# Substitutions in a minibinder against *Caldisphaera* acylphosphatase

The target is acylphosphatase from *Caldisphaera*.

Target sequence: MEICLKILVNGHVQGVGFRHFIWSNAKKLNLKGYAKNLPDGRVEVVASGLNDSINKLIDIIKNSYFDIEDIKVEQLYNCSFDDFRKF

Starting binder sequence: DEDEDEEEEELADRIIRYVIVVLRPYTKLINERYDSREAKKAALRALQESLYRYLRNVYEATGNPFLLDYAEDFKEDWEEYFERNFDDDDD

All structures and effects on binding described here are computed, not measured.

## 1. R24→V

The modeled complex suggests that R24→V, in binder helix 1, tightens binding relative to the starting design. The arginine lies against target D67, whereas the valine packs on target V16, and binder K28 gains a salt bridge to D67. A compact nonpolar side chain may suit this loop surface while leaving the aspartate accessible to the lysine. The variant becomes the working design.

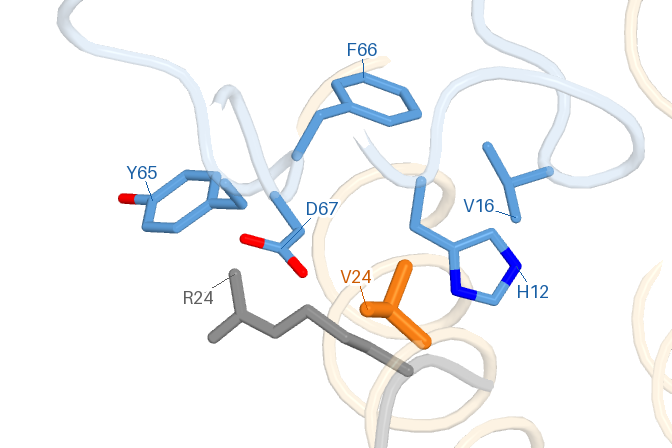
R24→V near target H12, V16 and D67, with the old side chain in gray, the new one in orange and target residues in blue. Dashes in these pictures mark polar contacts in a single prediction; the text counts only contacts that most of the models share.

## 2. E8→L + I20→V

Introduced into helix 1, E8→L + I20→V is a predicted improvement for binding. Neither residue at binder position 8 makes lasting contact with the target. V20, one carbon smaller than isoleucine, keeps the packing on target Y65 and F66, and binder D13 gains a hydrogen bond to Y65. The smaller residue may let the helix settle against this aromatic pair, although the two substitutions cannot be credited separately. Both are carried forward.

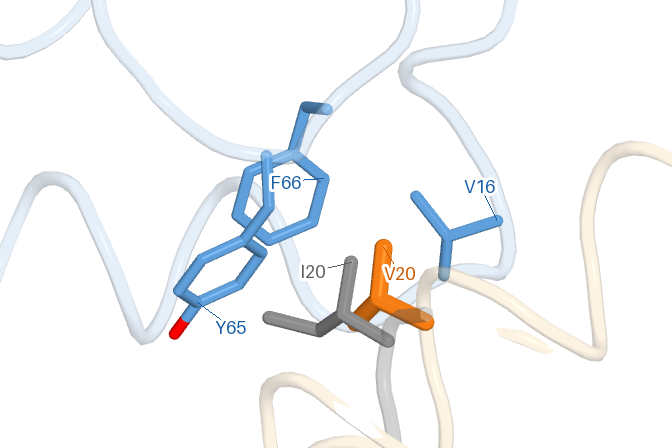
I20→V beside target V16, Y65 and F66.

## 3. E9→V + V24→Y

Adding E9→V + V24→Y to helix 1 should make binding weaker. Binder E9 forms a salt bridge with target K28, which valine only grazes. In the working design, V24 now rests on target H12 and D67. Tyrosine keeps these partners, hydrogen-bonds to their backbones and also packs on target V16 and F66. The added contacts may fail to offset the lost charge pair, or the ring may carry a cost of its own. Neither substitution is kept.

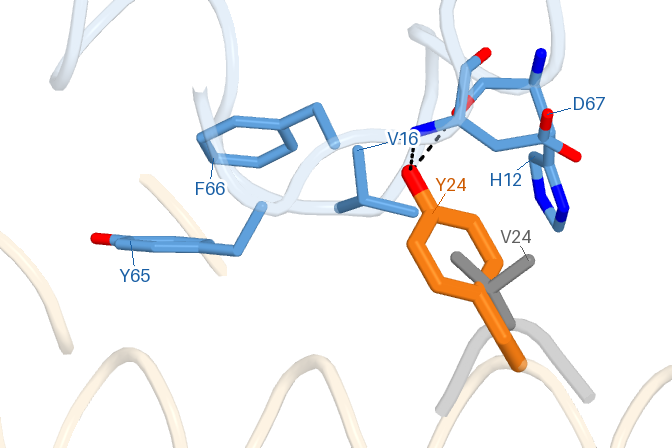
V24→Y among target H12, V16, Y65, F66 and D67.

## 4. L23→V

For L23→V in helix 1, the computed verdict is a large loss. Both side chains pack on target V16, which binder V24 also touches in the variant. Elsewhere, binder D13 loses its hydrogen bond to target Y65, and binder W78 no longer packs on target G15. Valine is shorter than leucine and less favorable in a helix, so it may alter how the binder sits against both loops. L23 is retained.

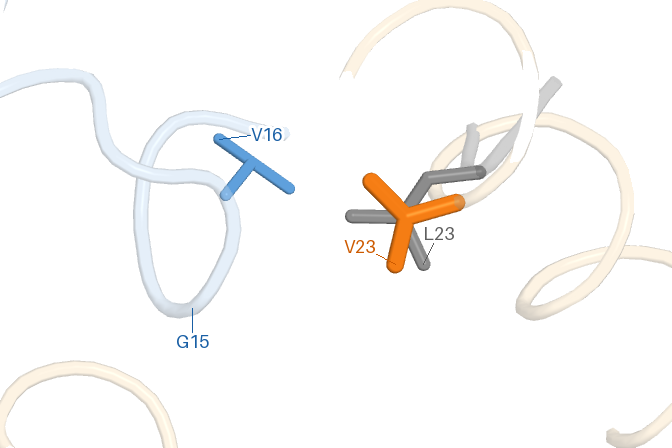
L23→V next to target G15 and V16.

## 5. Y70→N + D73→H

Engineered into helix 3 of the working design, Y70→N + D73→H is predicted to loosen binding sharply. Binder Y70 hydrogen-bonds to the backbone of target V16 and packs on target G17 and H20, whereas asparagine merely brushes H20. At binder position 73, histidine still packs on H20 but gives up the aspartate's hydrogen bond to it, and the salt bridge to target K86 becomes a hydrogen bond.

Hydrogen bonds from binder D13 to target Y65 and from binder E80 to target N37 also disappear. Losing the tyrosine's reach and flat ring is a plausible cause, but its effect is not isolated. The pair is discarded.

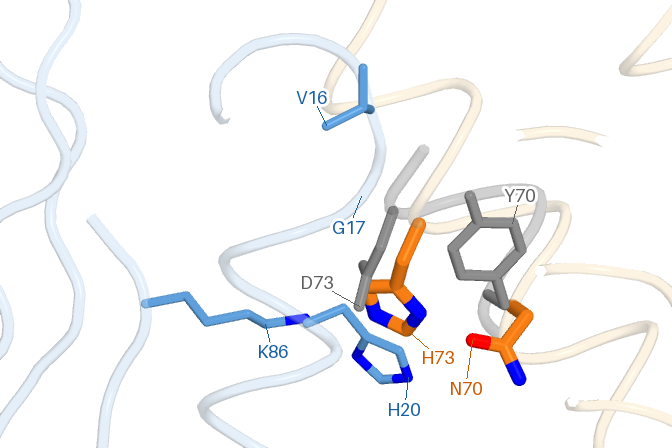
Y70→N + D73→H near target V16, G17, H20 and K86.

## 6. V24→H + Y70→Q

Modeling suggests that V24→H + Y70→Q binds far more weakly than the working design. The variant cannot be placed reliably on the target, so its contacts are unknown. It replaces the valine that rests on target H12 and D67 and the tyrosine that reaches the backbone of target V16. As in round 3, a ring at binder position 24 accompanies a loss, and as in round 5, so does removal of Y70. Either could contribute, and neither substitution is kept.

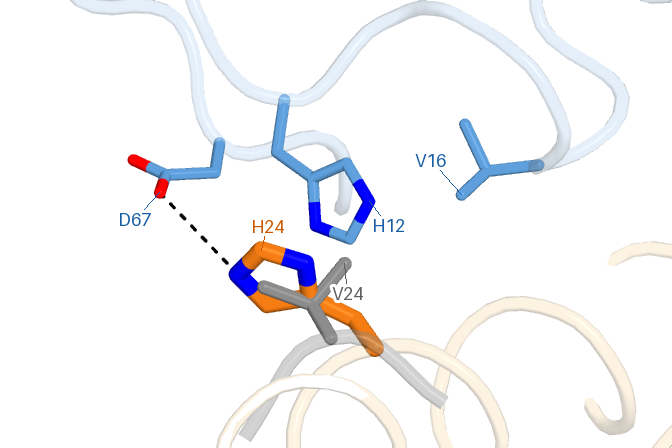
V24→H near target H12, V16 and D67.

## 7. Q48→G

Introduced into helix 2, Q48→G is predicted to be roughly neutral for binding. Neither residue engages the target, which probably explains the tolerance. Glycine generally destabilizes helices, so this result does not imply that the fold is unaffected. The working design keeps Q48.

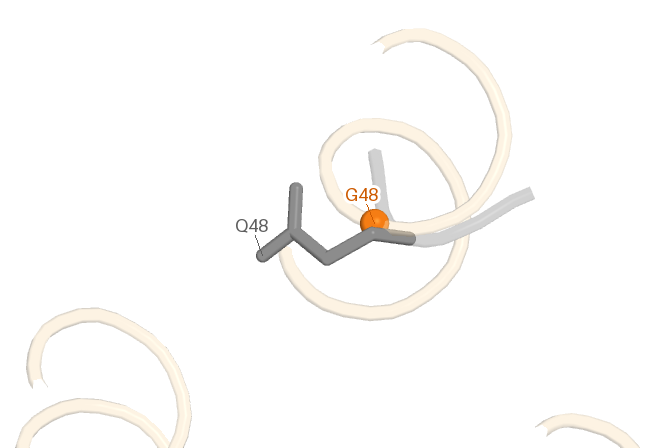
Q48→G, with no target residue close enough to be drawn.

## 8. D73→Y + D77→H

Adding D73→Y + D77→H to helix 3 should make binding much weaker. No dependable arrangement of the complex emerges, so only the original contacts can guide interpretation. Binder D73 engages target H20 and K86. Binder D77 hydrogen-bonds to the backbone of target G15, V16 and G17, forms a salt bridge with target R19 and hydrogen-bonds to target N37.

Such a cradle of backbone amides beside an arginine is well suited to a small anion. Histidine is probably a poor replacement there, although the bulky tyrosine may also interfere. Both substitutions are discarded.

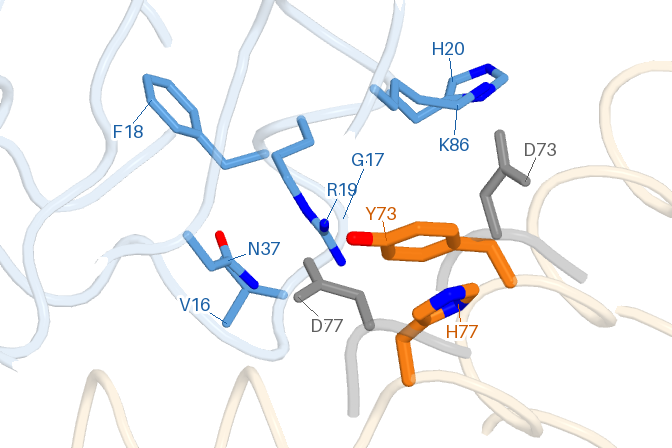
D73→Y + D77→H, laid onto the earlier design's pose, near target V16, G17, R19, H20, N37 and K86.

## 9. E9→L

For E9→L in helix 1, the predicted verdict is a large loss. The glutamate's salt bridge to target K28 disappears, and leucine finds no stable partner on the target. This single substitution points to a preference for negative charge opposite the lysine. It also makes E9→V a plausible contributor to the setback in round 3. E9 is retained.

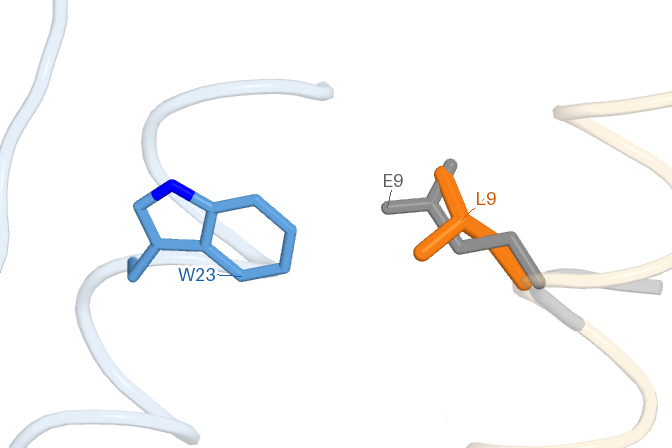
E9→L near target W23, with the old binder laid onto the new pose.

## 10. D73→A + Y81→H

Engineered into helix 3, D73→A + Y81→H tightens predicted binding. Alanine keeps the packing on target H20 while giving up the hydrogen bond to it and the salt bridge to target K86. Histidine packs on target Q14 and G15, as the tyrosine does. Binder D77 gains packing on target G17, while binder E80 loses its hydrogen bond to target N37 and binder R84 loses contact with target P39.

The contacts alone do not explain the gain, though two smaller side chains may let the helix fit more closely around D77. The aspartate at binder position 73 is evidently dispensable in this combination. Both substitutions enter the working design.

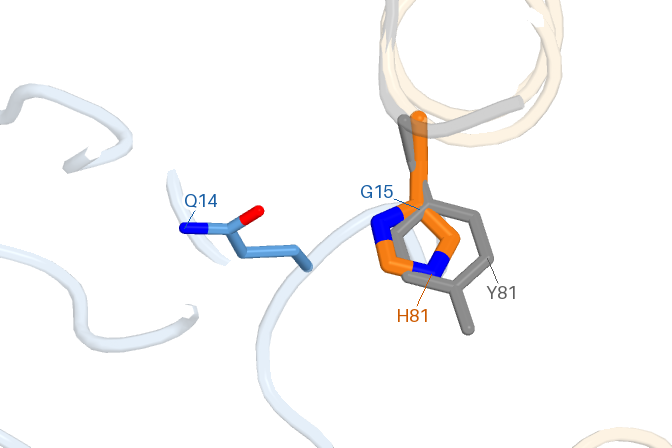
Y81→H beside target Q14 and G15.

## 11. R33→K + K75→R

The modeled complex suggests that R33→K + K75→R leaves binding essentially unchanged. These binder positions, in helices 1 and 3 respectively, make no persistent target contact before or after. Both exchanges also preserve positive charge, consistent with the small effect. Neither is carried forward.

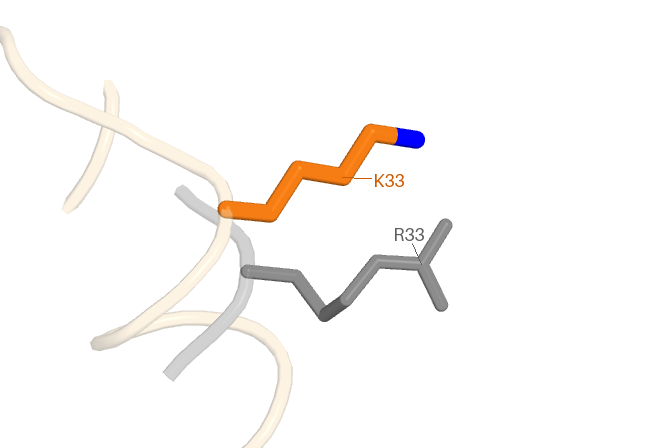
R33→K, with no target residue near enough to be shown.

## 12. R17→E + E72→L

Introduced together, R17→E + E72→L is an approximately neutral change for predicted binding. In helix 1, glutamate packs on target Y65 as the arginine does, suggesting that this contact depends more on the side chain's carbon stem than on its charge. Binder position 72, in helix 3, stays clear of the target with either residue. The working design is unchanged.

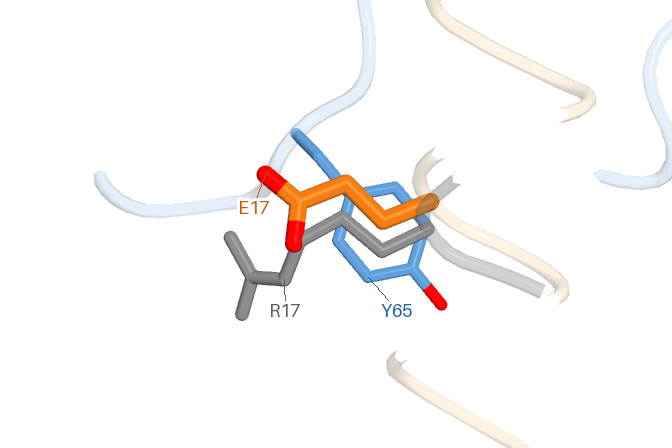
R17→E against target Y65.

## 13. D13→N + H81→Y

Adding D13→N + H81→Y to the binder should make binding weaker. In helix 1, asparagine preserves both the hydrogen bond and the packing on target Y65. In helix 3, the restored tyrosine packs on target Q14 and G15, as the histidine does. These unchanged contacts do not account for the loss, although a neutral amide is generally a weaker hydrogen-bond acceptor than a carboxylate. Neither substitution is kept.

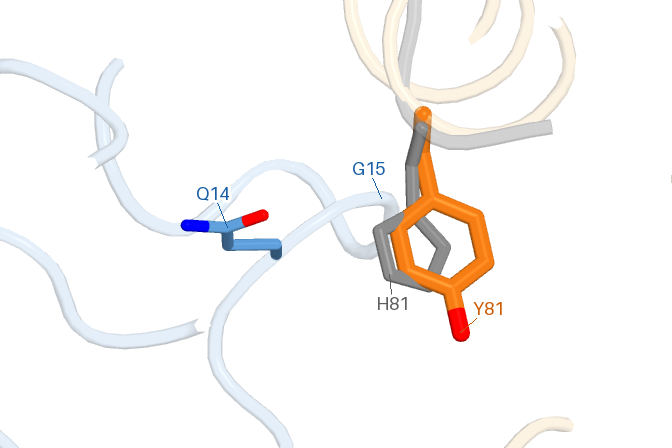
H81→Y beside target Q14 and G15.

## 14. W78→H + H81→Y

For W78→H + H81→Y in helix 3, the computed verdict is a loss. Binder position 78 only skims target G15 with either side chain. Tyrosine at position 81 packs on target Q14 but not G15, and binder R84 loses a hydrogen bond to Q14. The larger ring may fit this loop less well, or the tryptophan may support the binder's own packing. The pair is discarded.

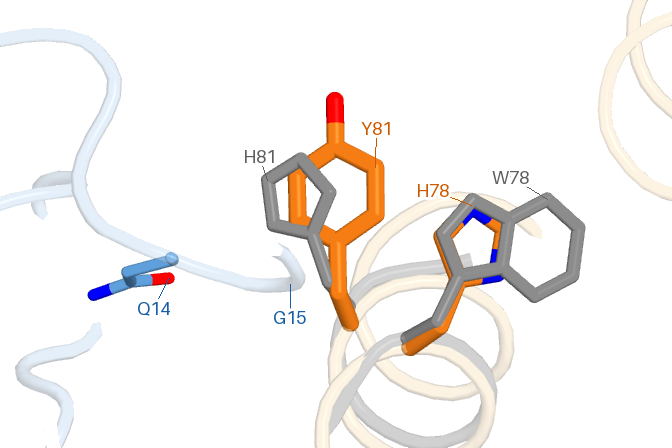
W78→H + H81→Y near target Q14 and G15.

## 15. D13→N + W78→H

Engineered into the working design, D13→N + W78→H loosens predicted binding. Binder N13 keeps the hydrogen bond to target Y65 but no longer packs on it, and the contact between binder position 78 and target G15 remains marginal. Every pairing of D13→N, W78→H and H81→Y is thus unfavorable. No single substitution explains all three results, and none is isolated. D13 and W78 are retained.

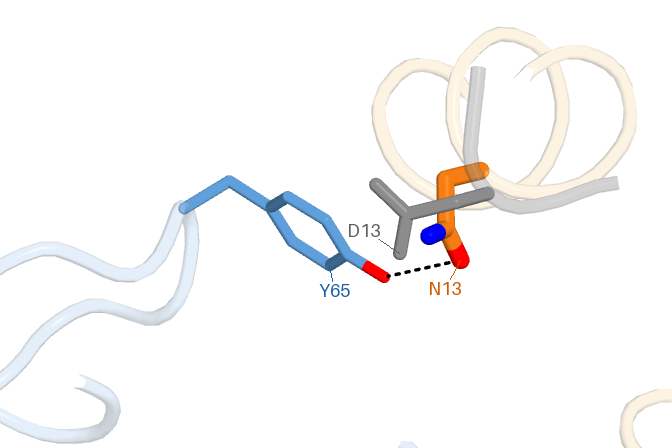
D13→N next to target Y65.

## 16. D69→A

The model suggests that D69→A, in helix 3, makes little difference to binding. Aspartate and alanine both have only glancing contact with target H20, so the charge at this edge of the interface appears to contribute little. The substitution is not carried forward.

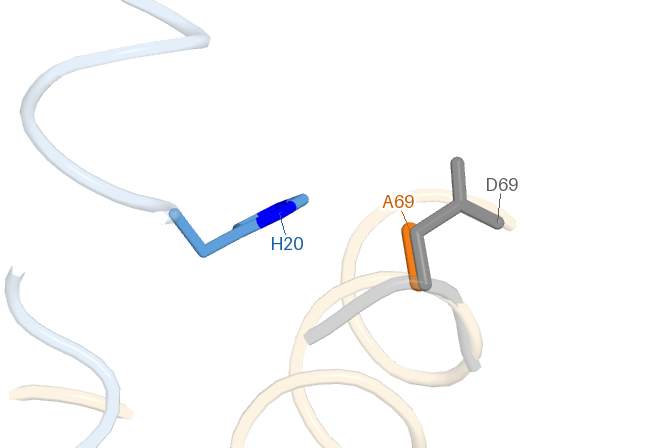
D69→A near target H20.

## Final design

The best design is that of round 10, carrying E8→L + I20→V + R24→V + D73→A + Y81→H. It is predicted to bind far better than the starting design, and its interface is modeled with confidence.

Final binder sequence: DEDEDEELEELADRIIRYVVVVLVPYTKLINERYDSREAKKAALRALQESLYRYLRNVYEATGNPFLLDYAEAFKEDWEEHFERNFDDDDD

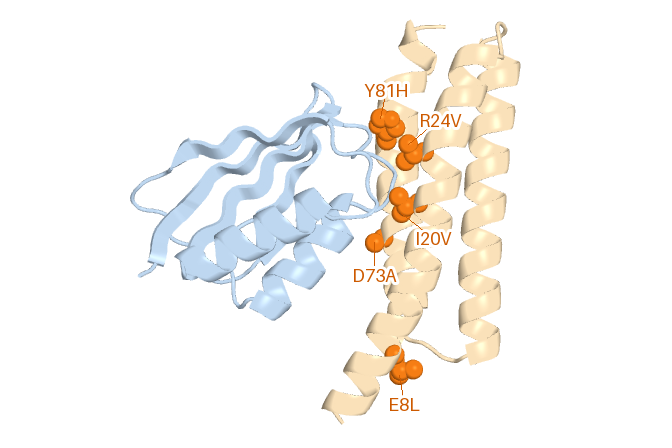
The whole final complex, with the target in pale blue, the binder in pale orange and side chains that differ from the start as orange spheres.

## What the predictions favor for this target

Along binder helix 1, the predictions favor an acidic residue at position 9, opposite target K28, and leucine at position 23, against target V16. Compact valine is preferred to arginine at position 24, near target H12, with binder K28 pairing with target D67. Binder D13, I16, R17 and V20 surround target Y65, with D13 supplying a hydrogen bond and V20 also reaching target F66.

Along helix 3, the favored designs place a carboxylate at position 77, in the target's G15–G17 loop beside R19 and N37. Binder Y70 supplies a ring and a backbone hydrogen bond at the same loop, F74 packs on target V16, and E80 pairs with target R19. The best combination has a small alanine at position 73 against target H20 and histidine at position 81 against target Q14 and G15.

The clearest changes to avoid are a nonpolar residue at binder position 9 and shortening L23 to valine. Paired substitutions also argue, less directly, against replacing Y70 or D77, placing rings at position 24 or 73, and combining changes to D13, W78 and H81. The changes tried at binder positions 17, 33, 48, 69, 72 and 75 offer little predicted benefit or cost.